# Nanobody variants against a DUF6950 domain-containing protein

The target is a DUF6950 domain-containing protein from Paracoccaceae.

Target sequence: MTQRPNRYTDWRARLKAEIDRQTPLAHVWGRHDCVVGLAGGAVLALTGHDAVADLRGRYDSPEAAADLLAALGFGTLGDAVASRLTEIHPSRAMVGDIGVIAVEGPLSQALCLIDAGHVSVLTPSGRGVLPRRHILRAFEV

Starting nanobody, numbered sequentially rather than by an antibody scheme: QLQLVESGGGLVQAGGSMRLSCAASRNVLLFEAGWHRQAPGKQRELVAKIFFSTPKYADSVKGRFTISRDNTKNTVYLQMNSLKVEDTAVYYCAAFNVWAEKRYWGQGTQVTVSS

Folding the sequences together gives this model.
């Protein structure tokens, strides 16, 4: 039932270490946000793959992020993630997978980290959690 | 557009308690919500704020005031205990959309603490 062949064997410890590493970091668009920080860091920690290497430092605001997304040919943030990760039904997401939630802002969506019973979010005002029912799309890591 | 309407203010004796409510016109789950206050001739100051389930308080109210929210009712609360005369002010509800970086304010409700 844990069919995540791209993960390190000790991925639980690596994910915890990555979350601990991220905890004191301030939100900075393009350097530590829900995409290049929360999601990108988790994917890298779990698999060794830097899925957001080409995005780091290329935007410094939510508007610039939306412009970059469009310039790369994606209509939504979820579509951009779908180009890099395998999409799964939200009910099949497990701890360490990436989810998409709706937000009110230039990107209209944000990425979240799937946890047991909830999802973790990273925002300009800090970290938070939401029930899993808020996930629009989910992606295996 | 987001509308915020405060209620629950009024006159209370020192040492008493009062609960303020802030009804939001739509879902504010992903907002940083809070209460500010302004006494006559003073600058508006933060009293308490809450983001998701994490509250933060001004030092002057810690241990006496509790902020909470009920997202099913789009409502933010401020429970004020052990009230002091210096708590007298107009109390304003605020909501900050963290992704749009926009702040919204209520009209305010007067709280008067008599000795």
């Amino acid at each position: 039932m844990t069919q995540r062949p791209n993960r390190y064997t000790d991925w639980r410890a690596r994910l915890k270490a990555e979350i601990d590493r991220q905890t004191p970091l301030a939100h900075v668009w393009g350097r530590h946000d829900c995409v290049v920080g929360l999601a990108g860091g988790a994917v890298l920690a779990l698999t060794g793959h830097d899925a957001v290497a080409d995005l780091r430092g290329r935007y410094d605001s939510p508007e610039a992020a939306a412009d970059l997304l469009a310039a790369l040919g994606f209509g939504t943030l979820g579509d951009a993630v779908a180009s890099r990760l395998t999409e799964i039904h939200p009910s099949r997401a497990m701890v360490g997978d990436i989810g998409v939630i709706a937000v009110e802002g230039p990107l209209s969506q944000a990425l979240c980290l799937i946890d047991a019973g909830h999802v973790s979010v990273l925002t300009p005002s800090g970290r938070g959690v939401l029930p899993r029912r808020h996930i629009l799309r989910a992606f295996e890591v | 557009q987001l509308q915020l309407v405060e209620s629950g203010g009024g006159l209370v004796q020192a040492g008493g308690s009062m609960r303020l409510s802030c009804a939001a016109s739509r879902n504010v789950l992903l907002f940083e919500a809070g209460w500010h206050r302004q006494a006559p001739g003073k600058q508006r100051e933060l009293v308490a704020k809450i983001f998701f389930s994490t509250p933060k308080y001004a030092d002057s109210v810690k241990g006496r005031f509790t902020i909470s929210r009920d997202n099913t009712k789009n409502t933010v609360y401020l429970q004020m205990n052990s009230l002091k005369v210096e708590d007298t002010a107009v109390y304003y509800c605020a909501a900050f959309n963290v992704w749009a970086e926009k702040r919204y304010w209520g009209q305010g409700t007067q709280v008067t603490v008599s000795s």

All structures and binding outcomes here are computed predictions, with no measurements behind them.

Trial 1. The starting design, which is the first template, receives lysine in place of Val98, a CDR3 residue resting against the target's Thr123, Pro124 and Ser125. Predicted affinity decreases sharply, and no reliable binding pose emerges. A long, charged side chain probably fits poorly where compact valine meets this loop.

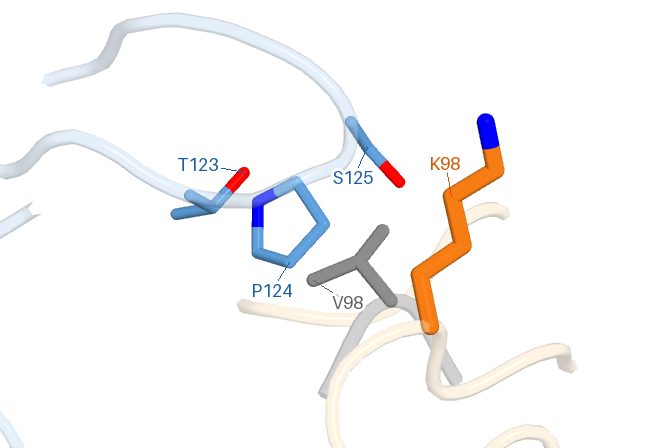
Lysine (orange) in place of the binder's Val98 (gray), with target Thr123, Pro124 and Ser125 (blue). In every panel, a dashed line is a polar contact in that particular model; the discussion ignores those that don't recur across predictions.

Trial 2. Valine goes in place of Trp99 in CDR3, whose rings contact target Val103, Ala110 and Thr123. The result is a large decrease in predicted affinity. The complex cannot be modelled with confidence, but valine is likely too small to span these residues.

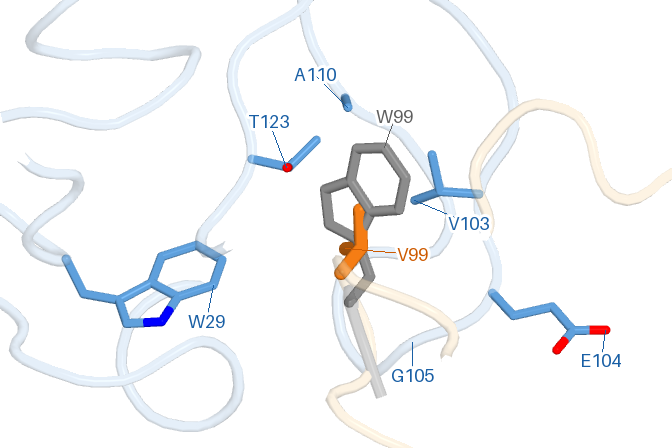
Valine in place of Trp99, with target Val103, Ala110 and Thr123.

Trial 3. The mutation is arginine in place of Phe52, a CDR2 residue lying on the target's strand residues Val121, Gly128, Val129 and Leu130. Predicted affinity decreases. The binder's placement becomes uncertain, plausibly because this nonpolar patch offers a charge no partner.

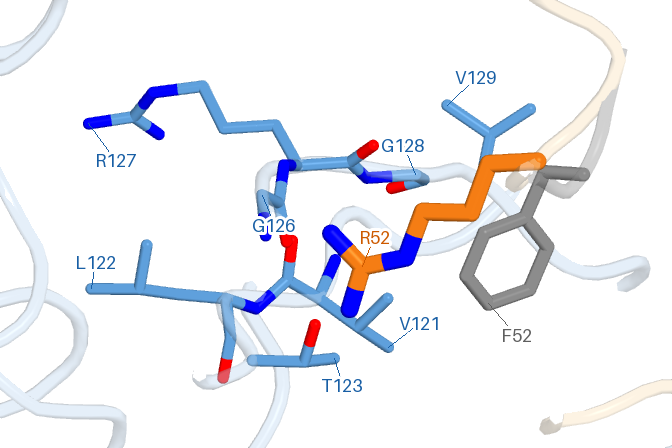
Arginine in place of Phe52, laid onto the template's pose, with target Val121, Gly128 and Val129.

Trial 4. Tryptophan is tried in place of neighbouring Phe51, which touches the target loop at Thr123, Ser125 and Gly126. A decrease in predicted affinity follows, with no dependable pose. The larger ring system may be hard to seat against this loop.

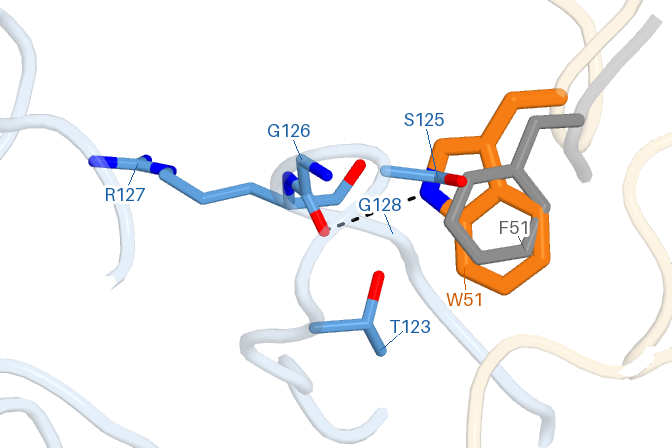
Tryptophan in place of Phe51, with target Thr123, Ser125 and Gly126.

Trial 5. CDR1 receives valine in place of Leu30, which contacts target Val103 and Leu130. Predicted affinity decreases, and the binding geometry is unresolved. Valine keeps the nonpolar character but may lack the reach to bridge these side chains.

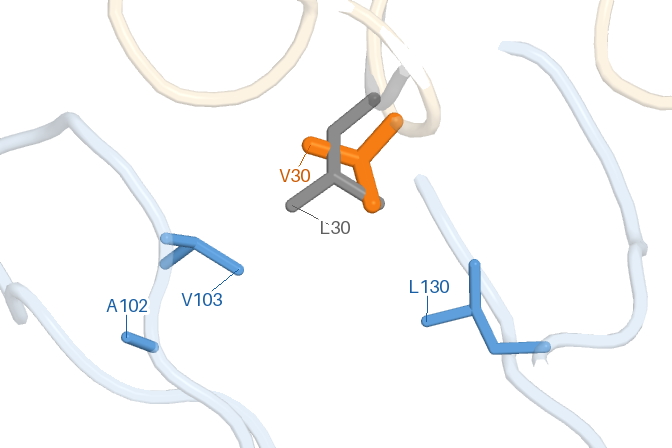
Valine in place of Leu30, with target Ala102, Val103 and Leu130.

Trial 6. Phenylalanine stands in place of Leu29, a CDR1 residue touching target Leu130 and the helix residue His134. Predicted affinity is essentially unchanged, so the template stays. The ring keeps Leu130 but loses His134, and the backbone hydrogen bond between binder Ala100 and target Glu104 disappears. Either hydrophobic residue appears adequate beside Leu130.

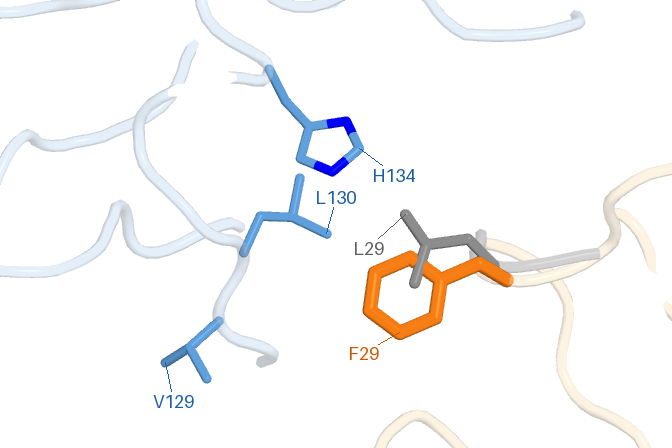
Phenylalanine in place of Leu29, with target Val129, Leu130 and His134.

Trial 7. Isoleucine goes in place of Leu30, the binder's contact with target Val103 and Leu130. This mutation decreases predicted affinity and yields no trustworthy pose. Isoleucine matches leucine in size, which points to shape: like valine, it branches next to the backbone, and that may be unwelcome here.

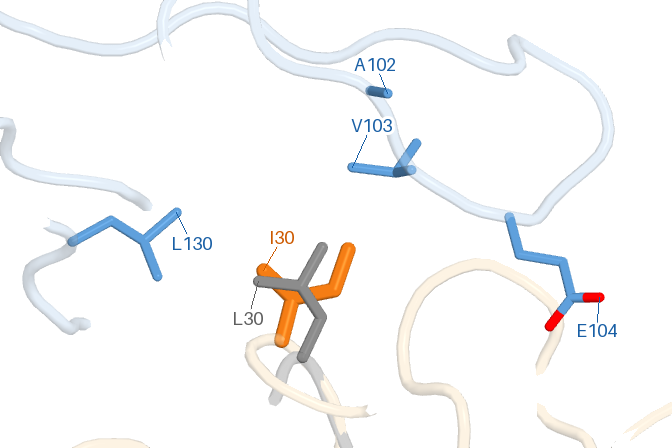
Isoleucine in place of Leu30, with target Val103 and Leu130.

Trial 8. CDR3 takes lysine in place of Asn97, which hydrogen-bonds to the backbone of target Glu104. Predicted affinity holds about level, and the mutation is not kept. Lysine lies against Glu104 and forms a salt bridge with it, while binder Glu32 and Glu101 gain hydrogen bonds to target Ser125 and Trp29, respectively. Losses may offset these gains, since binder Leu29 leaves target His134 and binder Ala100 loses its backbone bond to Glu104.

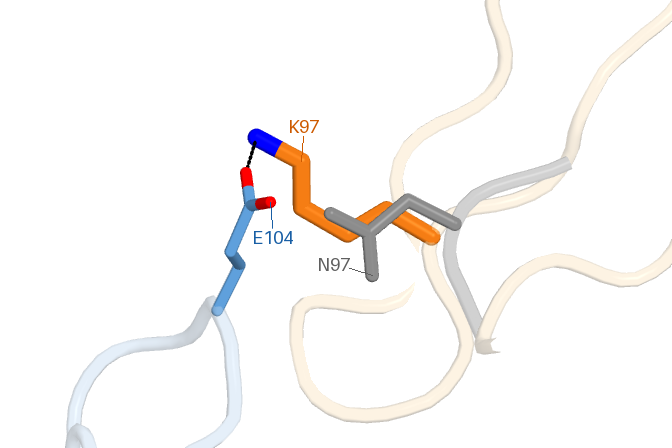
Lysine in place of Asn97, with target Glu104.

Trial 9. Arginine is put in place of Phe31, a CDR1 residue that only grazes target Glu104. Predicted affinity decreases steeply, and the binder has no well-defined pose. The original contact is too slight to explain this, though arginine might disturb the conformation of CDR1.

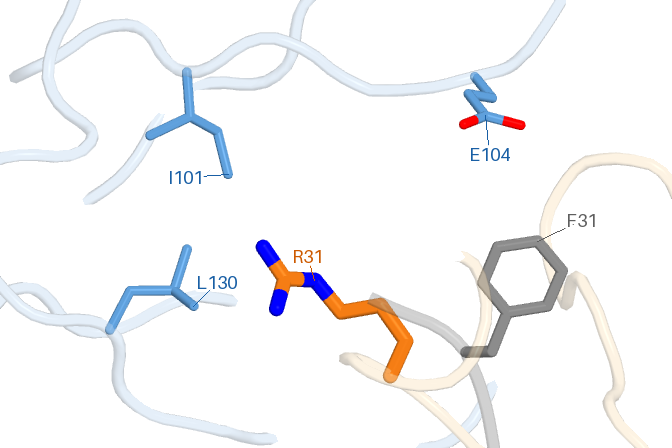
Arginine in place of Phe31, laid onto the template's pose, with target Ile101, Glu104 and Leu130.

Trial 10. Alanine in place of Phe31 removes the same ring from the edge of target Glu104. There is little change in predicted affinity, and the template is retained. Alanine makes no lasting target contact, and binder Phe51 loses touch with target Thr123. The ring seems dispensable, suggesting that the previous result comes from introducing arginine.

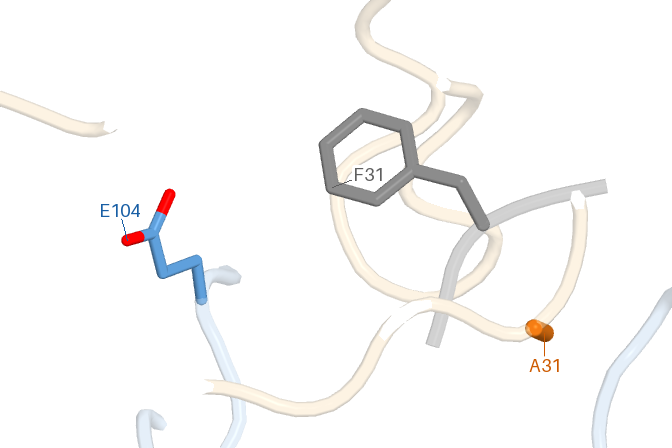
Alanine in place of Phe31, with target Glu104.

Trial 11. The mutation is glutamate in place of Arg26, the CDR1 residue that forms a salt bridge with target Glu104. Predicted affinity decreases, with no convincing model of the complex. Reversing the charge presumably exchanges attraction for repulsion.

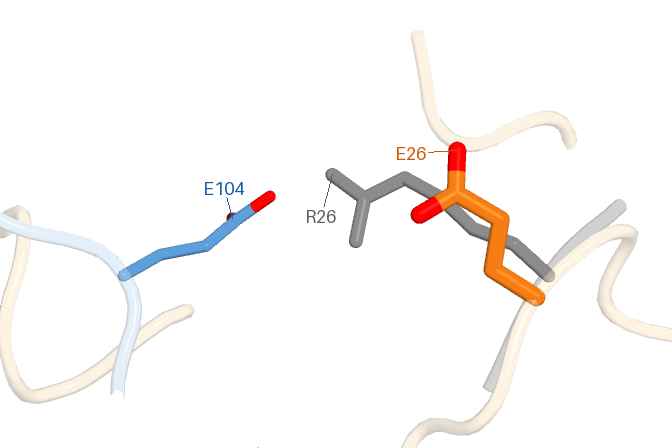
Glutamate in place of Arg26, with target Glu104.

Trial 12. Tryptophan goes in place of Phe52, which covers target Val121, Gly128, Val129 and Leu130. The outcome is a decrease in predicted affinity and an uncertain pose. Aromatic character alone is apparently insufficient, and this strand surface may fit the smaller phenyl ring more closely.

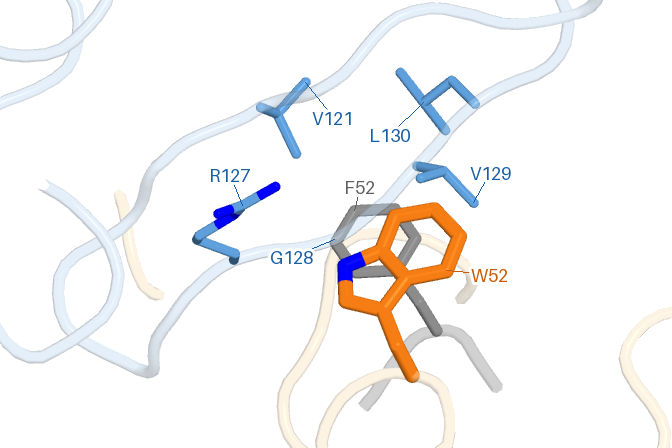
Tryptophan in place of Phe52, with target Val121, Gly128, Val129 and Leu130.

Trial 13. Tyrosine is tried in place of Trp99, which sits against target Val103, Ala110 and Thr123. Predicted affinity increases, and this variant becomes the template. Tyrosine keeps those contacts and adds target Pro124. Binder Phe52 now touches target Arg127 and binder Ala100 leans on target Glu104, although binder Asn97 loses its hydrogen bond to the Glu104 backbone. A single ring may settle more snugly into this site while still spanning it.

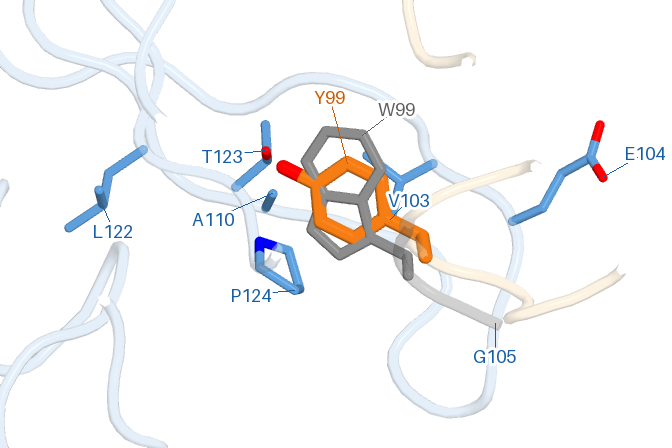
Tyrosine in place of Trp99, with target Val103, Ala110, Thr123 and Pro124.

Trial 14. Phenylalanine in place of Tyr99 removes the hydroxyl from the ring contacting target Val103, Ala110, Thr123 and Pro124. Predicted affinity scarcely moves, and the template keeps tyrosine. The same contacts persist, so the ring probably matters more than its hydroxyl.

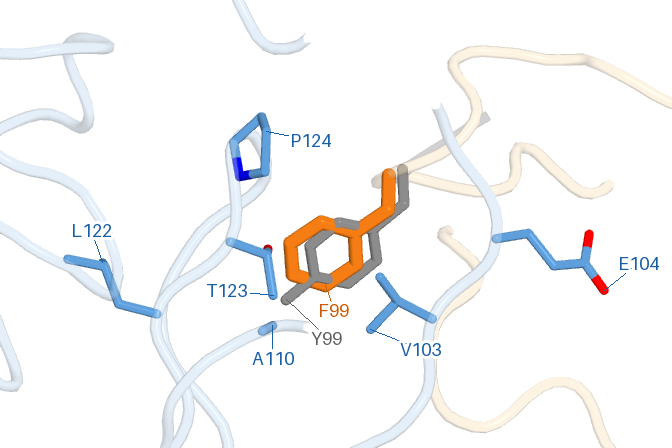
Phenylalanine in place of Tyr99, with target Val103, Ala110, Thr123 and Pro124.

Trial 15. CDR3 receives tyrosine in place of Phe96, which lightly brushes target Ser125. With predicted affinity about the same, the mutation is not carried forward. Tyrosine is equally peripheral, and its hydroxyl seems to find no useful partner.

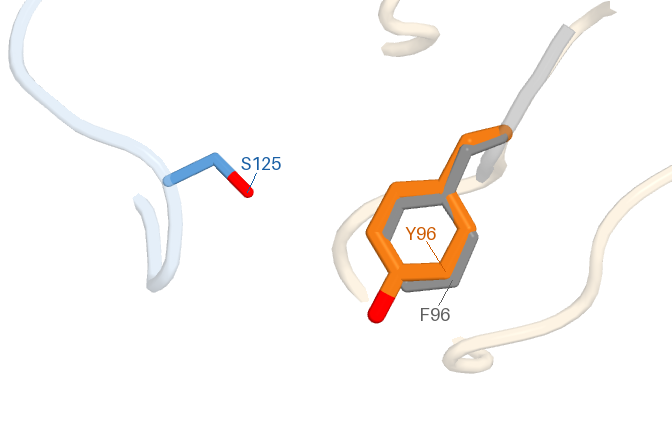
Tyrosine in place of Phe96, with target Ser125.

Trial 16. Glutamate stands in place of Tyr99, the ring lodged against target Val103, Ala110, Thr123 and Pro124. Predicted affinity decreases greatly, leaving no credible pose. Glutamate lacks the ring's broad surface, and removing its charge from water is probably costly at this largely nonpolar site.

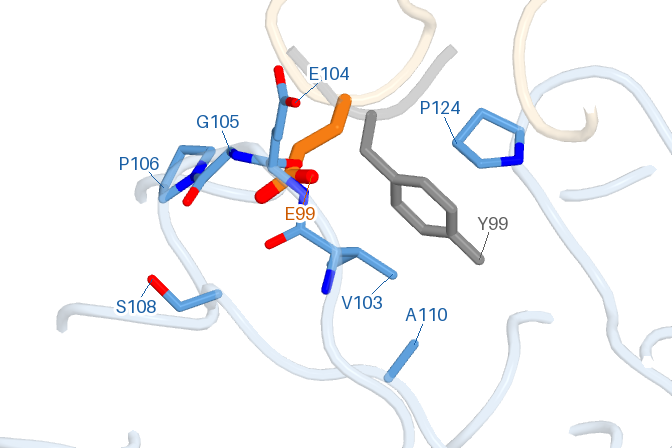
Glutamate in place of Tyr99, laid onto the template's pose, with target Val103, Glu104, Ala110 and Pro124.

Trial 17. Tyrosine goes in place of Arg26, the salt-bridge partner of target Glu104. Predicted affinity decreases. Tyrosine hydrogen-bonds to Glu104, while binder Asn97 no longer rests against that residue. A neutral hydrogen bond appears to be an incomplete substitute for the charge pair.

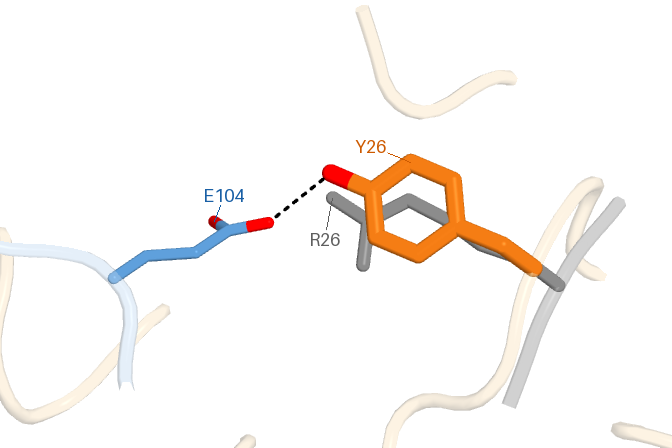
Tyrosine in place of Arg26, with target Glu104.

Trial 18. CDR1 takes tryptophan in place of Glu32, which has no persistent contact with the target. Predicted affinity increases, and the mutation joins the template. Tryptophan both lies against target Ser125 and hydrogen-bonds to it, while binder Phe52 gives up target Arg127. The indole likely suits this small polar residue by combining a broad surface with a hydrogen-bond donor.

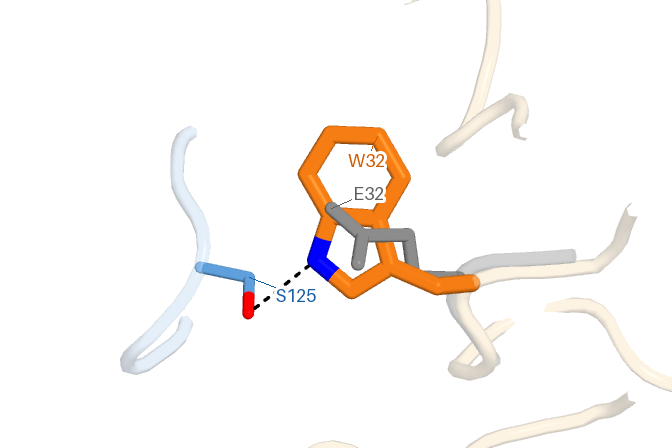
Tryptophan in place of Glu32, with target Ser125.

The highest-ranked variant carries tryptophan in place of Glu32 and tyrosine in place of Trp99. Its predicted affinity shows a large increase over the starting design, and its interface is modelled with moderate confidence.

Final sequence: QLQLVESGGGLVQAGGSMRLSCAASRNVLLFWAGWHRQAPGKQRELVAKIFFSTPKYADSVKGRFTISRDNTKNTVYLQMNSLKVEDTAVYYCAAFNVYAEKRYWGQGTQVTVSS

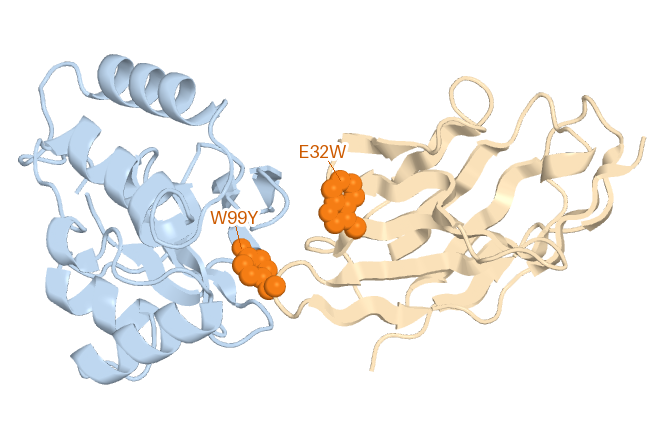
The final complex, with the target in pale blue, the binder in pale orange and its mutated Trp32 and Tyr99 side chains as orange spheres.

Against this target, the predictions favor closely fitted aromatic side chains. Binder position 99 is best served by tyrosine or phenylalanine against target Val103, Ala110, Thr123 and Pro124. Phenylalanine is preferred at binder position 51, on the target loop from Thr123 to Gly126, and at 52, on the adjoining strands. Tryptophan at 32 and compact valine at 98 both meet target Ser125.

The models also favor arginine at binder position 26 to pair with target Glu104, which either asparagine or lysine at 97 can engage as well. Position 29 accepts leucine or phenylalanine beside target Leu130. Leucine is preferred at 30, although it is not among the final model's contacts.

The predicted liabilities are lysine at 98, arginine at 31 or 52, valine or glutamate at 99, tryptophan at 51 or 52, valine or isoleucine at 30, and loss of the positive charge at 26.